Interviewer: The target is an M15 family metallopeptidase from Janibacter, possibly a single domain of it: MNETAVEVIYPQYGGMTPDRRHASVMVVLDVIGISAPDARSRRTSMTLDVRLRKGHTWQVREVLIPQTQNRAATVPQEVQDLLSSQRIDLPRMARLDLVSNRVAPELVTVMTALTRRWHLSVQVLRAGHPENVFATNRRSNHSLGRAVDLWALDRVPVIDHDRSPWRRVMEAAAELGANEVGGPVDLAGPAFFTDLVHQDHLHVAVESKTNNNS

The starting design is a 63-residue minibinder: MNLEKKMEKIEKLKGIKLKVKSEKSFYKALNILVSLYIFILVSDDDDDDDEVEKYFKELKKFS

Modelled complex:
Amino acid sequence: MNETAVEVIYPQYGGMTPDRRHASVMVVLDVIGISAPDARSRRTSMTLDVRLRKGHTWQVREVLIPQTQNRAATVPQEVQDLLSSQRIDLPRMARLDLVSNRVAPELVTVMTALTRRWHLSVQVLRAGHPENVFATNRRSNHSLGRAVDLWALDRVPVIDHDRSPWRRVMEAAAELGANEVGGPVDLAGPAFFTDLVHQDHLHVAVESKTNNNS
Amino acid sequence: MNLEKKMEKIEKLKGIKLKVKSEKSFYKALNILVSLYIFILVSDDDDDDDEVEKYFKELKKFS
Repeated sequence: MNETAVEVIYPQYGGMTPDRRHASVMVVLDVIGISAPDARSRRTSMTLDVRLRKGHTWQVREVLIPQTQNRAATVPQEVQDLLSSQRIDLPRMARLDLVSNRVAPELVTVMTALTRRWHLSVQVLRAGHPENVFATNRRSNHSLGRAVDLWALDRVPVIDHDRSPWRRVMEAAAELGANEVGGPVDLAGPAFFTDLVHQDHLHVAVESKTNNNS
Repeated sequence: MNLEKKMEKIEKLKGIKLKVKSEKSFYKALNILVSLYIFILVSDDDDDDDEVEKYFKELKKFS
């Protein structure tokens, strides 16, 4: 007999339309089950893209579960190092994004460098994030493999603005070359931004490489 | 609701365990969870605290 429990890891706010009638929340859950054959508890993560509409109350209209991807034939060493690091928590779908080579090398480099300073709790890389920037037709940098969302730093949730080291991590990300760094406060510099969406996590994104003409 | 009180409510959501017997009960619990989270985040009114507690009571039915 299998027993199943679901532990809420983090519900990340994804935004709301200007008319305040549609919203999204990205949820990472751990599914905890005890398998009868070996009598051990099993824990695996599940990432959900949850879409809501406001009637009298908010109601779920759609739950999108990302599909699995095949492991790439060759996985770069820096990706392998990140996957084996004890300084980063990667939900299963983020691990699949990495092993399938669907995450930009520049972002892997930024993440790796950040893990040398802080422990990172990743919400999402690519799978489980809405394809477009909320309430727009523009593709999100997440759907292009160029962004990561971090919900905790040194295991202190970003929403805990007094205790989480979000400022230092934001500054480091920009110094490392990230060109989009969202968080609780709009810091000085062209990479930084804030809004109501980025109070419960950091967004770190990189530009795609362009041809070098100089 | 001020930011400190919002943080307190959000911390109660982190790590909450939900026992689910079926796909239907899972989606019902999920609906309550994410609706609660949205409500906490967009709350500007002290009266909203009573509504937040109603959501938590519904969610506890799955624990």

How does it sit?

Designer: The structures and binding outcomes here are all predictions, with no affinity measurements behind them. The binder's strand pairs with the target's strand at V6 and V8. Its second helix lies across a hydrophobic surface that includes target V25, V50, L52 and W58, while its first helix touches the target loop from I159 to H161. This design is the initial parent sequence, against which mutations are compared.

Interviewer: The first round changes the binder's G to R at position 15 and L to A at position 33. What happens?

Designer: G15 makes a backbone hydrogen bond with target V8, and L33, in the second helix, packs against that same valine. The variant is predicted to bind much more weakly. Neither new residue keeps a steady contact, and binder I16 also lets go of V8. The strand pairing seems to fray, though either mutation could be responsible.

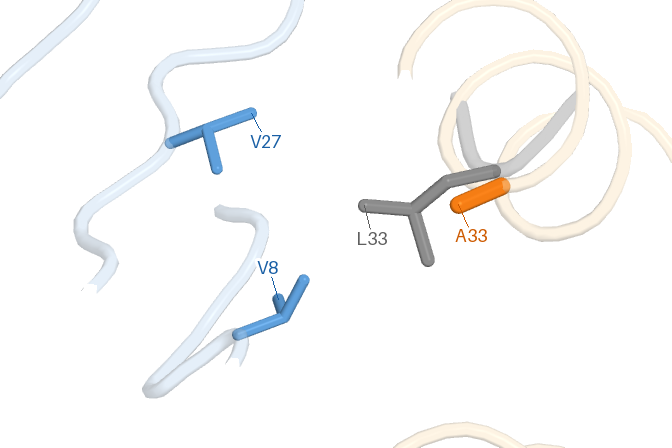
L to A at position 33 near target V8 and V27, with the old side chain gray, the new one orange and target residues blue. Here and below, any dashes link polar atoms that lie close in one sampled model; a bond that most other predictions lack is treated as absent in the text.

Interviewer: What about L to F at position 3 with V to Y at position 34?

Designer: L3, in the first helix, touches target H161, and V34 nestles among target V25, V50 and L52. Predicted binding is much weaker, and no reliable bound structure emerges. Tyrosine may be too bulky for the valine's niche, but that is conjecture.

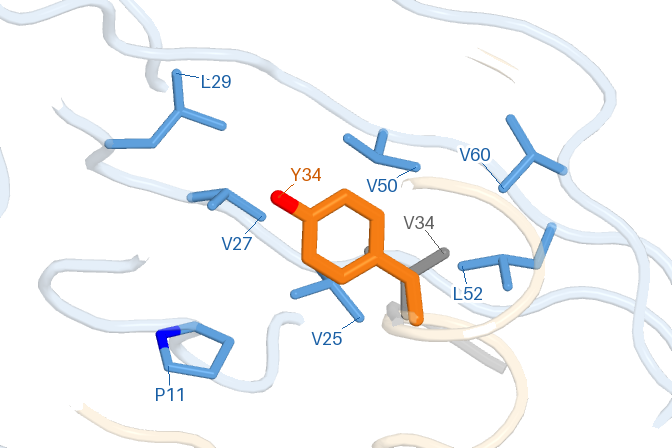
V to Y at position 34, with target residues including V25, V50 and L52.

Interviewer: And L to M at position 30 with L to E at position 33?

Designer: L30 rests on target L48, V50 and V63, and L33 on target V8. This pair is also expected to bind far more weakly, and its placement is too uncertain to read contacts from. A charge on the helix's hydrophobic face is a plausible cause.

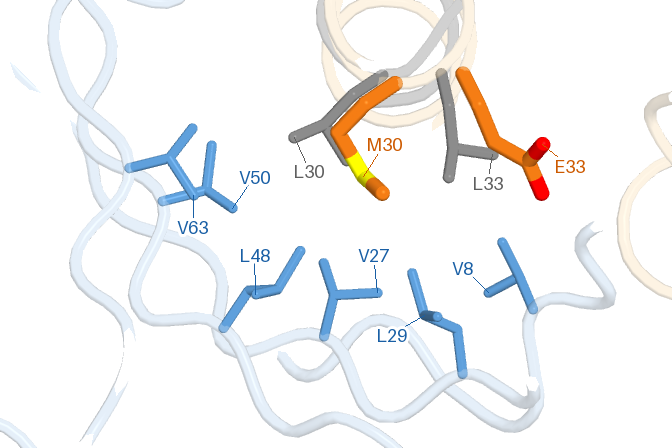
L to M at position 30 and L to E at position 33, with target V8, V27, L29, L48, V50 and V63.

Interviewer: What does L to K at position 18 do?

Designer: L18 is a strand residue whose backbone bonds to target V6. With lysine, the design is predicted to bind much more weakly. The bond survives and some contacts form elsewhere, but the binder's I16 and F26 lose their packing on target V8 and L48, respectively. A charged side chain probably unsettles the nonpolar packing around the strand.

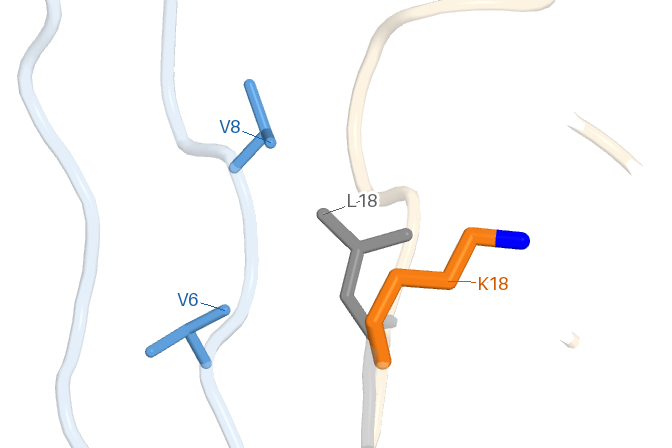
L to K at position 18, beside target V6 and V8.

Interviewer: Next comes I to M at position 16 with V to F at position 20.

Designer: Both lie in the strand. I16 packs on target V8 and bonds to its backbone, while V20 only grazes target T4 and V6. The pair is predicted to bind more tightly and becomes the parent sequence. M16 keeps the backbone bond but not the packing. F20 gains a backbone bond to T4 and packs on V6, in place of binder F26. Longer strand pairing may explain the gain, although the mutations are not separated.

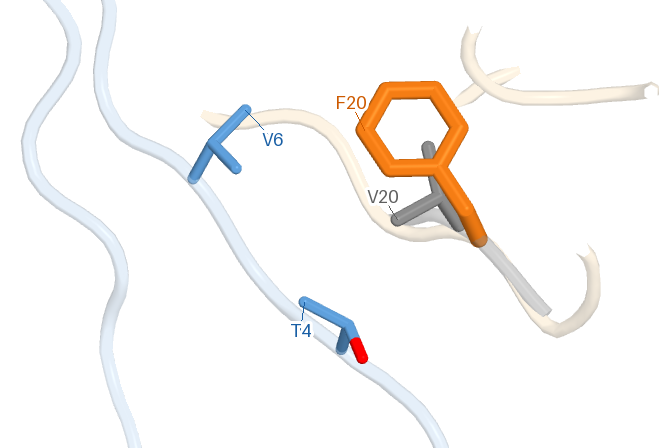
V to F at position 20, beside target T4 and V6.

Interviewer: How about K to T at position 21 with I to A at position 38?

Designer: K21, in a loop, touches target E3. I38, in the second helix, sits against target V25, L52 and W58. The prediction is much weaker binding, with no trustworthy arrangement of the complex. Alanine could leave a hydrophobic gap, and losing lysine's charge near E3 could also matter.

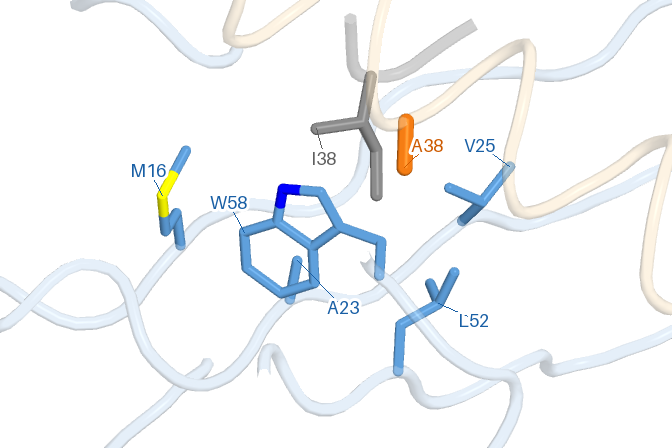
I to A at position 38, with target M16, A23, V25, L52 and W58.

Interviewer: Then N to I at position 31 with V to N at position 42?

Designer: N31 packs on target V60 and hydrogen bonds to its backbone, while V42 brushes target M16 and R20. This variant is predicted to bind far more weakly. N42 gains a hydrogen bond to R20, and I31 still packs on V60, but its side chain cannot hydrogen bond. That may leave a target backbone group covered without a partner.

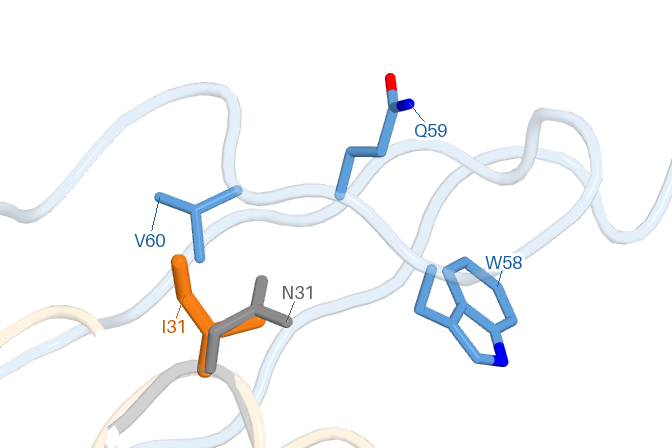
N to I at position 31, with target W58, Q59 and V60.

Interviewer: What follows from Y to L at position 27 and Y to V at position 37?

Designer: Binder Y27 packs on target V63. Y37 lies against target P11, Q12 and Y13, with hydrogen bonds to the P11 backbone and to D200. Predicted binding is about the same, so the parent sequence stays. L27 hardly reaches V63, and V37 packs on target P11 and V25. The binder's F39 and V42 pick up target W58 and M16, so new packing may offset the lost bonds.

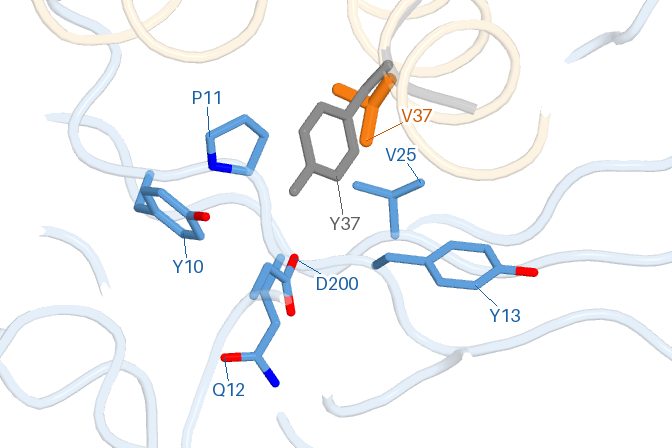
Y to V at position 37, with target residues including P11, Y13, V25 and D200.

Interviewer: And L to V at position 13 with F to N at position 20?

Designer: L13, in the first helix, skims target V8 and P11. F20 bonds to the backbone of target T4 and packs on target V6. The design is expected to bind more weakly. V13 packs on P11, and N20 keeps the strand pairing and adds a bond to T4, but no longer covers V6. Hydrophobic cover may be worth more here than another hydrogen bond.

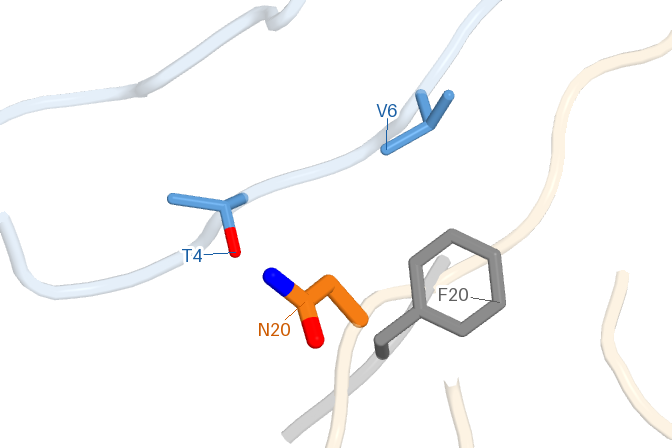
F to N at position 20, beside target T4 and V6.

Interviewer: What about L to F at position 3, now with G to H at position 15?

Designer: L3 touches target I159 and H161, and G15 bonds to target V8. Weaker binding is predicted. F3 adds contact with target D160, but H15 has no stable contact, just as with arginine. Glycine may allow a backbone shape that larger residues resist, though neither replacement appears alone.

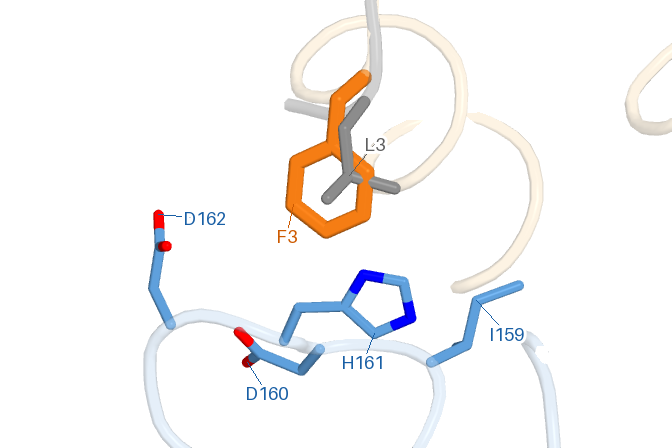
L to F at position 3, with target I159, D160, H161 and D162.

Interviewer: What does L to E at position 33 do by itself?

Designer: The leucine packs on target V8, and replacing it is predicted to make binding much weaker. E33 still touches V8, but the binder's G15 and M16 lose their backbone bonds to it. A carboxylate in this nonpolar spot apparently disrupts the neighboring strand pairing, and it could account for the earlier result with position 30.

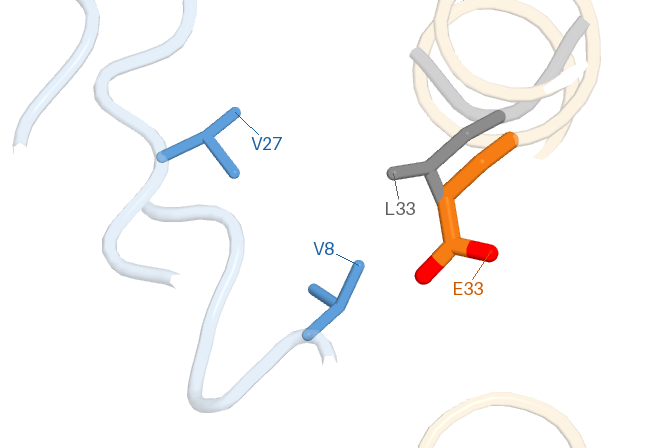
L to E at position 33, near target V8 and V27.

Interviewer: And L to I at position 33 with V to P at position 34?

Designer: L33 contacts target V8, and V34 contacts target V25, V50 and L52. Together the mutations are predicted to weaken binding. P34 keeps those neighbors, but I33 makes only glancing contact, and binder F26 and Y27 slip off target L48 and V63. Proline lacks the backbone NH that a helix uses, so it may distort this one.

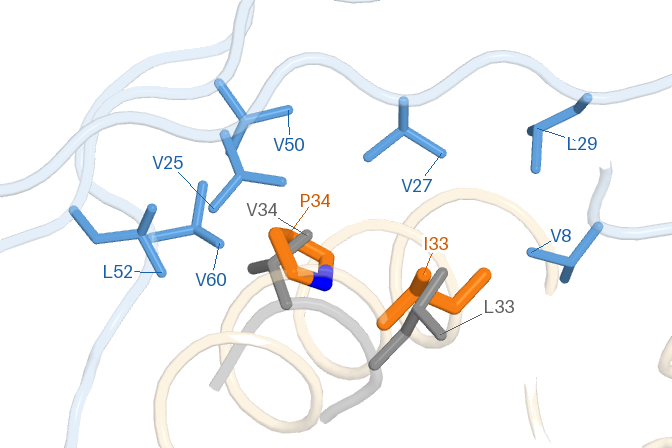
V to P at position 34 and L to I at position 33, with target residues including V8, V25, V50 and L52.

Interviewer: How does K to V at position 17 fare?

Designer: K17, in the strand, packs against target E7. The valine version is predicted to bind more tightly and takes over as the parent sequence. V17 also packs on E7, so the contacts do not explain the gain. Valine's branched side chain favors strands and may steady the pairing.

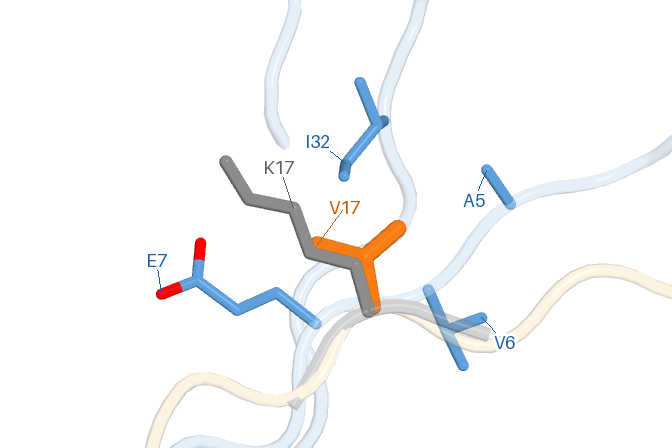
K to V at position 17, with target A5, V6, E7 and I32.

Interviewer: What about L to I at position 33 alone?

Designer: L33 still rests on target V8. Predicted binding is essentially unchanged, and the parent sequence keeps leucine. I33 packs on V8 too, so a similar hydrophobic residue seems acceptable. That points toward proline as the trouble in the earlier pair.

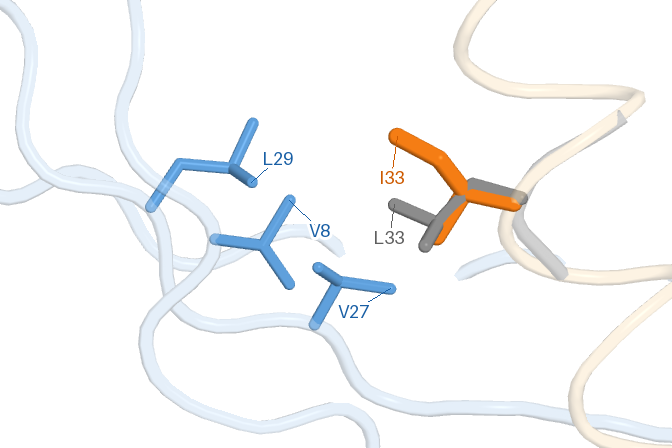
L to I at position 33, with target V8, V27 and L29.

Interviewer: Next is Y to V at position 37 with L to M at position 41.

Designer: Y37 touches target P11, Q12 and Y13 and hydrogen bonds to P11 and D200. L41, a helical turn along, packs on target Y13. The prediction is tighter binding, and both mutations enter the parent sequence. V37 packs on target P11 and V25, while M41 reaches Y13, I159 and D200. The binder's L3 and I10 leave I159, with I10 moving onto target Y10. Flexible methionine may use space the tyrosine vacates, but neither mutation appears alone.

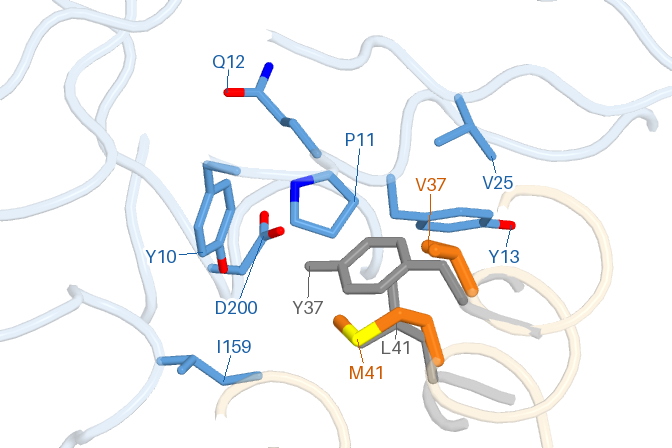
Y to V at position 37 and L to M at position 41, with target residues including P11, Y13, V25, I159 and D200.

Interviewer: And K to H at position 19?

Designer: K19, in the strand, packs on target E3. The variant is expected to bind about as tightly as the parent sequence, so lysine stays. H19 hydrogen bonds to E3 and also touches target A5, while binder K21 loses target M1. Those changes may cancel.

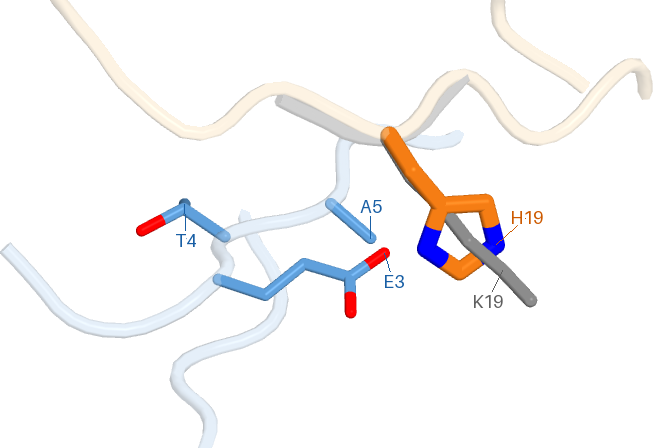
K to H at position 19, with target E3, T4 and A5.

Interviewer: Which design comes out best overall?

Designer: The one carrying M16, V17, F20, V37 and M41. It has a confidently modelled interface and is predicted to bind much more tightly than the start: MNLEKKMEKIEKLKGMVLKFKSEKSFYKALNILVSLVIFIMVSDDDDDDDEVEKYFKELKKFS

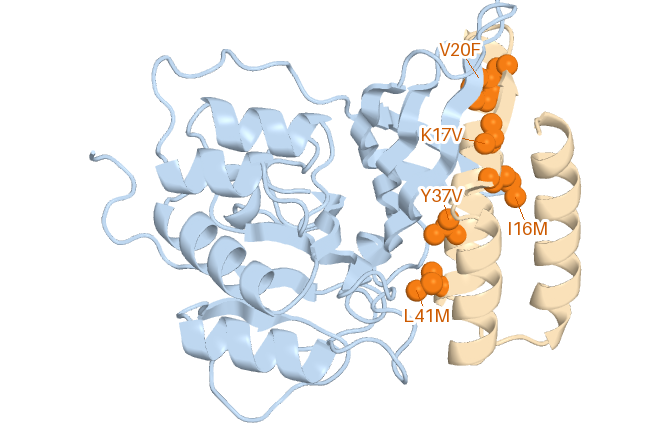
The final complex, with the target pale blue, the binder pale orange and side chains that differ from the start as orange spheres.

Interviewer: So what does this target want from a binder?

Designer: The predictions favor a strand paired with target T4, V6 and V8, with glycine at binder position 15, valine at 17, leucine at 18 and a large hydrophobic residue at 20. On the second helix, they favor leucine or isoleucine at 33, and nonpolar side chains at 30, 34 and 38 against the target surface around V25, V50, L52 and W58. They also favor asparagine at 31 to meet the target's V60 backbone, and valine at 37 paired with methionine at 41 near target P11 and Y13.

The clearest thing to avoid is lysine at 18 or glutamate at 33, and probably any charge there. Mutations made in pairs also caution against larger residues at 15, tyrosine or proline at 34, and alanine at 33 or 38.